The surface covered by this minibinder lay on an SCP orthologue domain-containing protein from Bifidobacteriaceae. It combined a nonpolar patch, built from prolines, an isoleucine and a phenylalanine, with nearby arginines and acidic residues.

The target sequence: MVVILERDIKRGQCAWKAWCESANKAFNNGEEAIQITSDILNISPIDEALAVRYSLYLLENKVPGCAVEVRVAPFGAVKILEGPASDPHNLTPPDVIELDPQVWLRISCGITSWQQEKQCGHISAIGERDDLSDILPLDINL

The starting binder, 63 residues long: GSDEEYLREIRELFKKYDIEEVAKELEEEETMRMMYEYMKQGRFDFALKLLQIIVMEYEMRNQ

The two are predicted to dock like this:
């Protein structure tokens, strides 16, 4: 299952860049970073979904693998990072990271850090690979 | 919220709107595909949220 269809990549890129630009503008204008949401930015839920899907696609390309599943429900999920190969007969569950769309989008564009969101209780992580701070934010210019 | 309540709300939306046609008009067939996938997984809460988003966008564009 792919996180974003080929035909939607341009829409996703535009939506994610627009989300990031609006969020940075709001932050630079004095909004508290942790409070920035799509509602405050007046961004539609459809564009939010595209932004999430595209940014997860970027994450998947940046650190490909199957060791950790990053879930940003309801809009998408990706598996990332190299590690032991998954075996369908293996009873050991994969590492899982779950976070809400707004939380993911803030981190993805760098207006909040992984640590800030985790300290607020916004990130659910199970397993050894539970900290993505070294690979975030994503590069908005690529 | 229980699965029965989510399913009831989903059925109400399908009664009120021609959801497949609405999603096609909005070019959101992938969101509909994901909604059906969540139905298969028993995640009726997520399926409902995706339907509500489609309906919300439709109402906003046609009001």
């Amino acid at each position: 299952m792919v996180v974003i269809l080929e035909r939607d990549i341009k829409r996703g890129q535009c939506a994610w860049k627009a989300w990031c630009e609006s969020a940075n503008k709001a932050f630079n204008n004095g909004e508290e970073a942790i409070q920035i949401t799509s509602d405050i930015l007046n961004i539609s839920p459809i564009d939010e979904a595209l932004a999430v899907r595209y940014s997860l696609y970027l994450l998947e390309n940046k650190v490909p693998g199957c060791a950790v599943e990053v879930r940003v429900a309801p809009f998408g999920a990706v598996k990332i990072l190299e590690g032991p190969a998954s075996d369908p007969h293996n009873l050991t569950p994969p590492d899982v990271i779950e976070l809400d769309p707004q939380v993911w989008l803030r981190i993805s564009c760098g207006i909040t850090s992984w640590q800030q969101e985790k300290q607020c209780g916004h990130i659910s992580a199970i397993g050894e690979r539970d900290d993505l701070s070294d690979i975030l934010p994503l590069d908005i210019n690529l | 919220g229980s699965d029965e309540e989510y399913l009831r709300e989903i059925r109400e939306l399908f009664k009120k709107y021609d959801i497949e046609e609405v999603a096609k008009e909005l070019e959101e067939e992938e969101t509909m595909r994901m909604m059906y996938e969540y139905m298969k997984q028993g995640r009726f809460d997520f399926a409902l949220k995706l339907l509500q988003i489609i309906v919300m966008e439709y109402e906003m564009r046609n009001q």

At the start, the binder's fourth helix lay against target P45, I46, A73, P74 and F75, while its third helix shared that patch and reached target R11 and R53. All the structures and binding effects we will discuss were computed, and none was measured in a laboratory.

## Variant 1: Y38

The swap Y38->Q, in helix 3, was predicted to weaken binding. Tyrosine had rested on target P74 and hydrogen-bonded to its backbone, whereas the glutamine variant could not be placed reliably. Losing an aromatic ring against proline was a plausible cost.

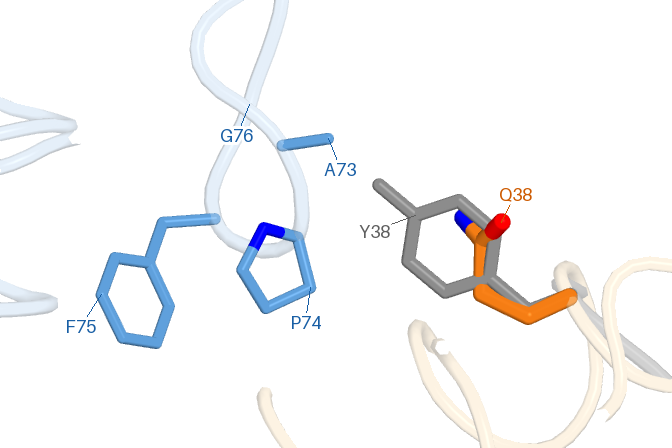
Y38->Q laid onto the parent's pose near target P74 and F75, with the old side chain gray, the new one orange and target residues blue. Throughout, dashed lines are the polar contacts of just the one model drawn; the text counts only contacts that most of the models share.

## Variant 2: T31

T31->Q, also in helix 3, ranked higher and became the parent, the design on which the next swaps were made. Both side chains hydrogen-bonded to target R53, but glutamine also lay against that arginine, probably thanks to its longer reach. Binder K49 gained contact with target F75 as well.

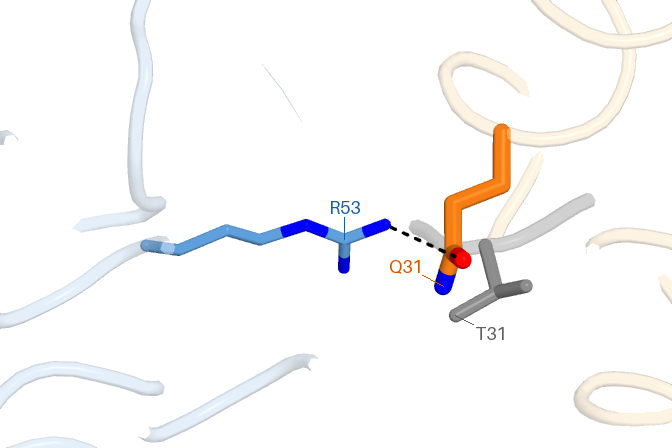
T31->Q beside target R53.

## Variant 3: Q31, M39, I53

Together, Q31->E, M39->L and I53->V were predicted to bind worse. Glutamate formed a salt bridge with target R53 but gave up glutamine's packing. Valine, in helix 4, kept target P45 and exchanged F75 for I46 and A49, while position 39 stayed off the interface. Binder K49 also paired with target E48, so new salt bridges did not guarantee improvement.

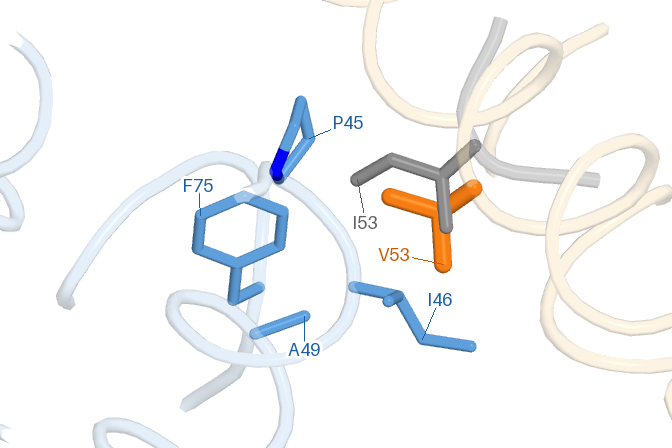
I53->V among target P45, I46, A49 and F75.

## Variant 4: I53, V55, M60

I53->V, V55->T and M60->E were predicted to stabilize the complex, and all three helix 4 swaps were carried forward. Methionine had only grazed target I46, whereas glutamate made a salt bridge with target R11. Valine touched target P45 and I46 in place of P45 and F75, and position 55 made no lasting contact. Elsewhere, binder K49 paired with target E48, and binder L50 met target F75. The charge pair with R11 may have helped, though no swap was isolated.

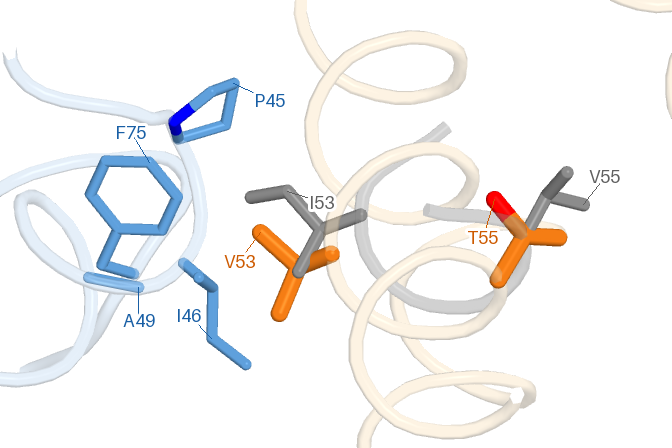
I53->V and V55->T, with target P45, I46, A49 and F75.

## Variant 5: E37, Q41, V53

The combination of E37->Q, Q41->A and V53->I ranked lower than the new parent. Neither helix 3 position engaged the target before or after. Isoleucine regained target F75, but binder K49 lost its bridge to target E48. That bridge had appeared in both valine variants, hinting that the smaller side chain accommodated it better.

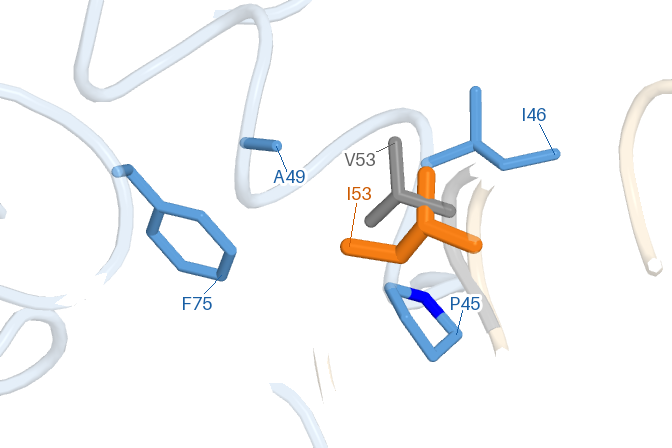
V53->I near target P45, I46, A49 and F75.

## Variant 6: L50

L50->W, in helix 4, was predicted to destabilize the complex severely. Leucine had contacted target P74 and F75, but tryptophan kept only P74. Binder Q31 lost its hydrogen bond to target R53, and binder E28 switched from target R7 to R53. The bulky ring probably fitted poorly and disturbed its neighbours.

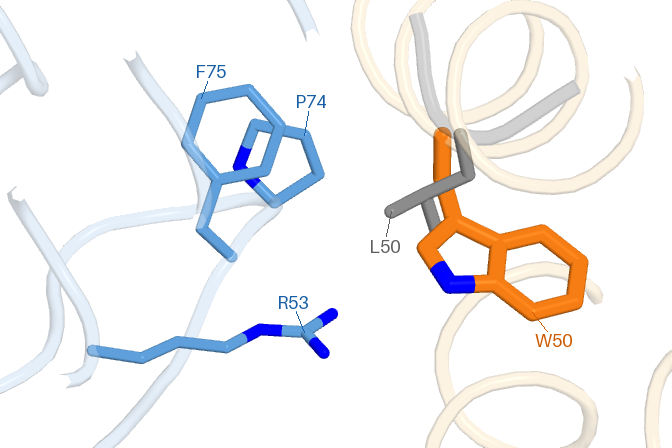
L50->W with target R53, P74 and F75.

## Variant 7: M39

With M39->I, the ranking was essentially unchanged, and the parent was retained. Neither side chain at this helix 3 position made steady contact with the target, which may explain the tolerance. Contact with target I46 passed from binder E57 to E60.

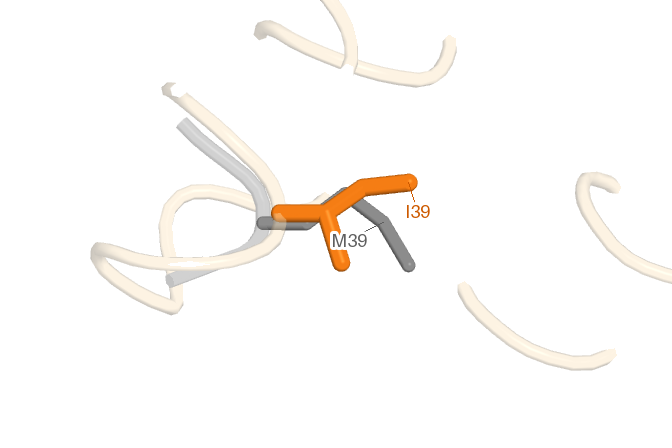
M39->I, with no target residue near enough to draw.

## Variant 8: L26

L26->E, in helix 2, ranked far lower. The leucine's backbone had hydrogen-bonded to target R7, and glutamate held no such contact. Binder Q31 also lost its bond to target R53, and binder L50 left target F75. Since the original bond came from the backbone, leucine may have mattered by holding the local fold in place.

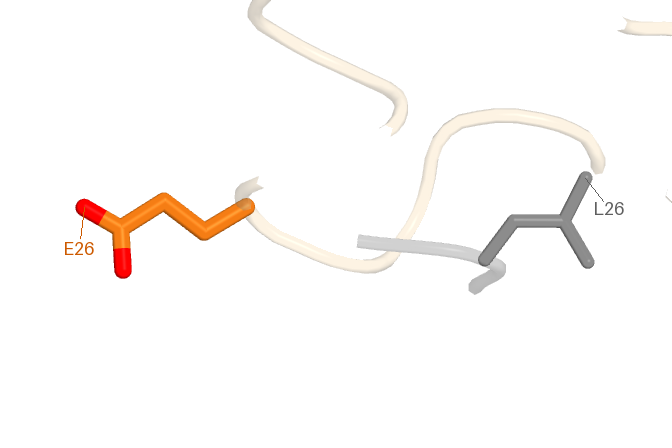
L26->E, with the parent laid onto the new pose and no target residue close enough to show.

## Variant 9: E27

The loop swap E27->D was predicted to bind much worse. Glutamate had formed a salt bridge with target R7, and with aspartate the binder's placement became uncertain. The charge was the same but the side chain was one carbon shorter, suggesting that reach or loop geometry mattered.

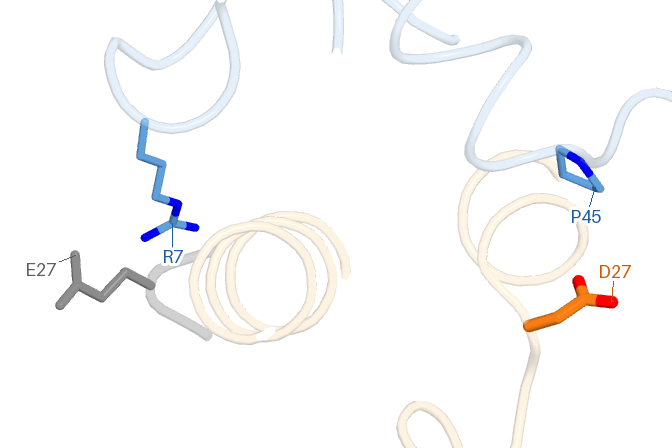
E27->D laid onto the parent's pose, with target R7 and P45.

## Variant 10: E27, R33

Pairing E27->G with R33->E was predicted to weaken binding. Glycine merely brushed target R7, where glutamate had made a salt bridge, and position 33 had no stable partner in either form. The missing bridge was the likeliest cause, although the charge reversal in helix 3 could have contributed.

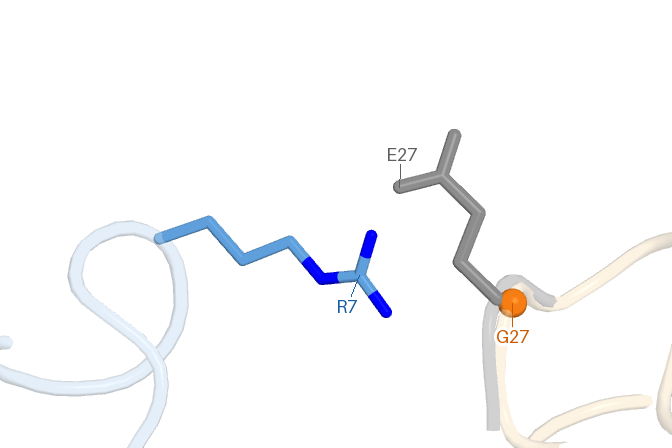
E27->G beside target R7.

## Variant 11: Y38, E60

The variant carrying Y38->M and E60->K ranked lower. Methionine did not keep tyrosine's contact with target P74, and lysine put a positive charge beside target R11, where there had been a salt bridge. Binder V53 also slipped off target I46. Either swap could have accounted for the decline.

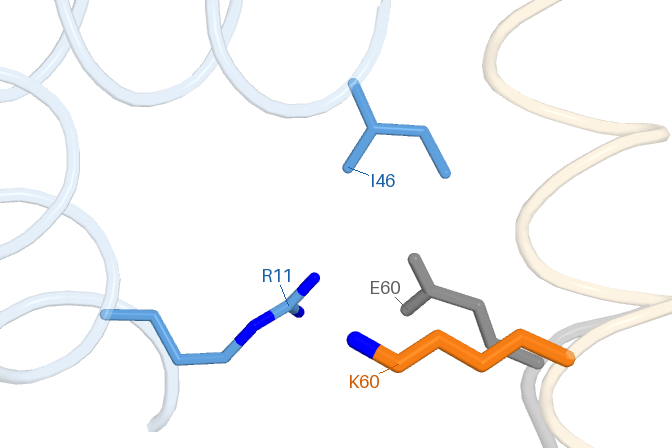
E60->K near target R11 and I46.

## Variant 12: K15, F46, Y58

K15->R, F46->L and Y58->W ranked about level with the parent and were not kept. Leucine covered target A73 and P74 as phenylalanine had, so position 46 appeared not to need a ring. The other two positions stayed out of contact. Elsewhere, gains and losses may have cancelled: binder R43 paired with target E98, for example, while binder Q31 lost its bond to target R53.

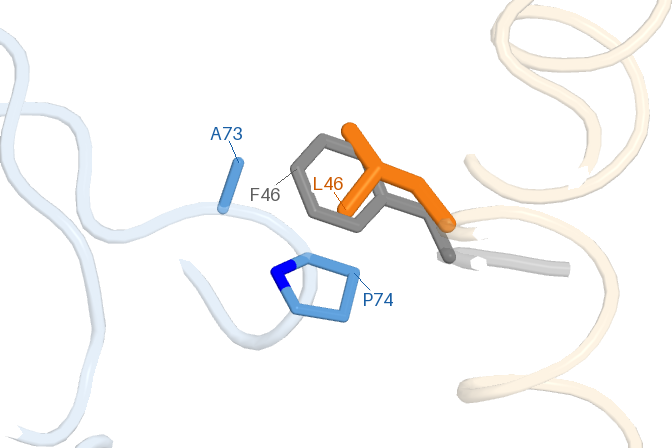
F46->L beside target A73 and P74.

## Variant 13: E28, Q52, V53

E28->H, Q52->F and V53->Y were predicted to weaken binding greatly. In the parent, E28 had paired with target R7, Q52 had skimmed target P45, and V53 had sat against target P45 and I46. The variant had no dependable pose, so crowding by the new rings and loss of the charge pair remained conjectures.

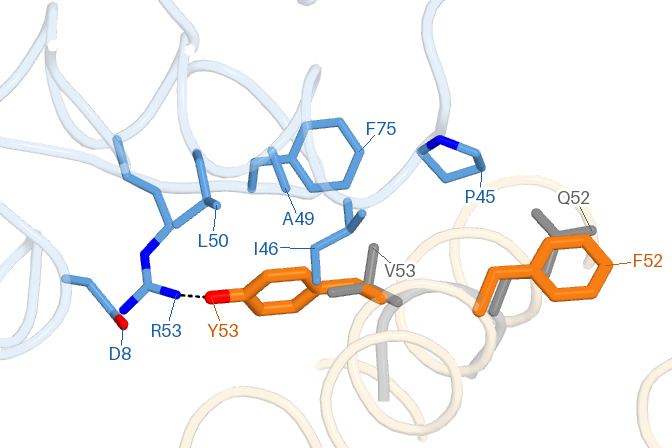
V53->Y and Q52->F, with target residues including P45, I46, A49 and F75.

## Variant 14: E28, K49

E28->M with K49->R was predicted to destabilize the complex. Methionine removed an unfavourable approach to target D8 but also the bridge to target R7. Arginine preserved lysine's contacts with target E48, P74 and F75, though not P45. Binder Q31 and E60 lost their bonds to target R53 and R11, suggesting a wider loosening of the polar contacts.

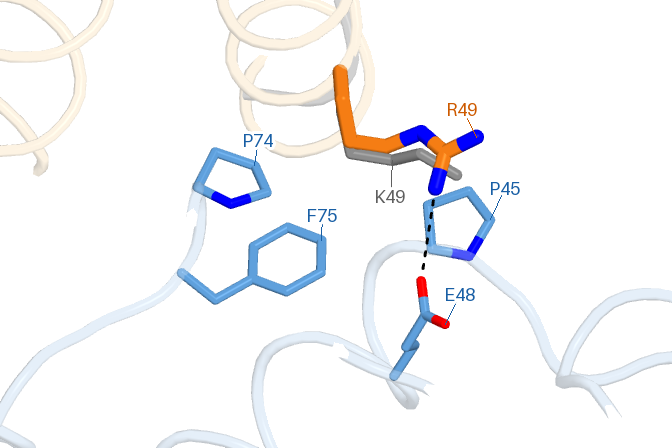
K49->R among target P45, E48, P74 and F75.

## Variant 15: F46, V53

F46->D and V53->P together ranked far below the parent. The old side chains had covered target A73 and P74, and P45 and I46, respectively, but the new ones could not be located with confidence. Proline lacks the backbone hydrogen that a helix needs, so disruption of helix 4 was a reasonable suspicion.

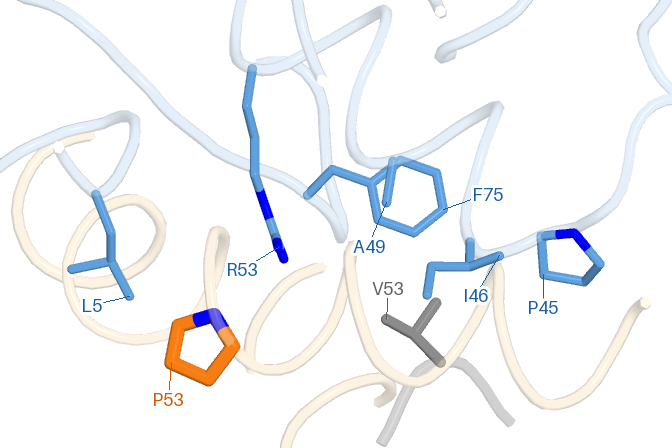
V53->P laid onto the parent's pose, near target P45, I46, A49 and F75.

## Variant 16: F46, E59

F46->D with E59->D was predicted to strengthen binding, and this variant became the parent. D46 kept contact with target P74 and gave up A73, which binder Y38 picked up. Position 59 remained off the interface. Binder R43 gained a bridge to target E98, and binder V53 replaced L50 against target F75. Neither swap could be credited alone, but the result pointed to proline as the main problem in the previous variant.

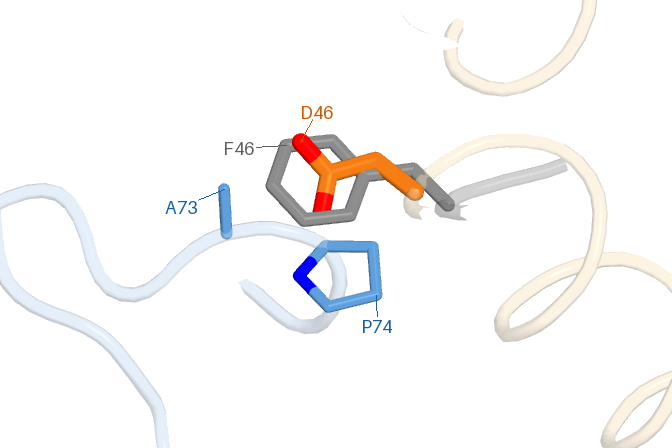
F46->D beside target A73 and P74.

## Variant 17: E28, K49

Repeated on the new parent, E28->M and K49->R were predicted to bind far worse. The binder shifted, and neither new side chain held on to the target. The bridges to target R7 and E48 disappeared, along with lysine's packing against target P74 and F75 and the bridge from binder E60 to target R11. The cost of these swaps thus seemed to depend on the surrounding sequence.

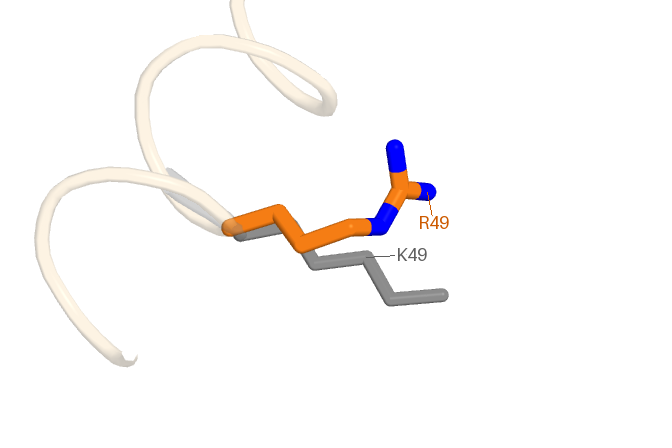
K49->R, with the parent laid onto the new pose and no target residue within drawing range.

## The design and its target

The best design overall was variant 16: GSDEEYLREIRELFKKYDIEEVAKELEEEEQMRMMYEYMKQGRFDDALKLLQVITMEYDERNQ

It carried T31->Q, F46->D, I53->V, V55->T, E59->D and M60->E. It ranked far higher than the start, and its interface was predicted with confidence.

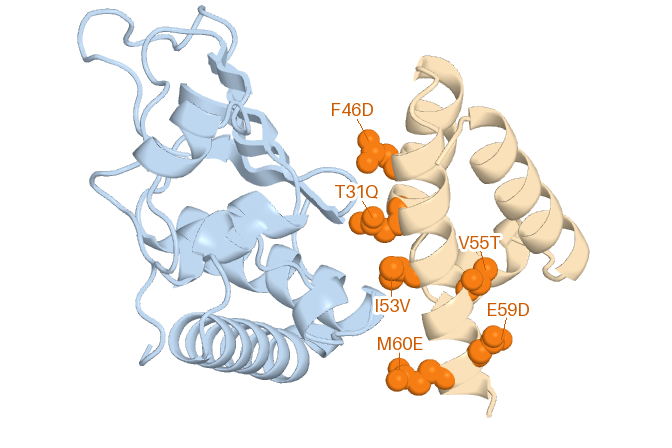
The final complex, with the target pale blue, the binder pale orange and side chains that differ from the start as orange spheres.

So what did this target want? Over the nonpolar patch, the predictions favoured binder Y38 and L50 against target P74, and a compact valine at binder position 53 against target P45 and F75. Binder M56 covered target P45 and I46. Binder position 46 was more permissive, accepting leucine or aspartate alongside other swaps.

Around the patch, they favoured glutamates at binder positions 27 and 28 for target R7, and at 60 for target R11. Binder K49 and R43 complemented target E48 and E98. Glutamine at binder position 31, facing target R53, was the only improvement isolated by a single swap, and leucine at 26 appeared to support the backbone bond to target R7.

In the binder, the predictions argued against tryptophan at 50, an acid at 26, a shorter side chain at 27 and loss of the ring at 38. Less directly, because the swaps came in groups, they disfavoured tyrosine or proline at 53, a positive charge at 60 and removal of the acid at 28.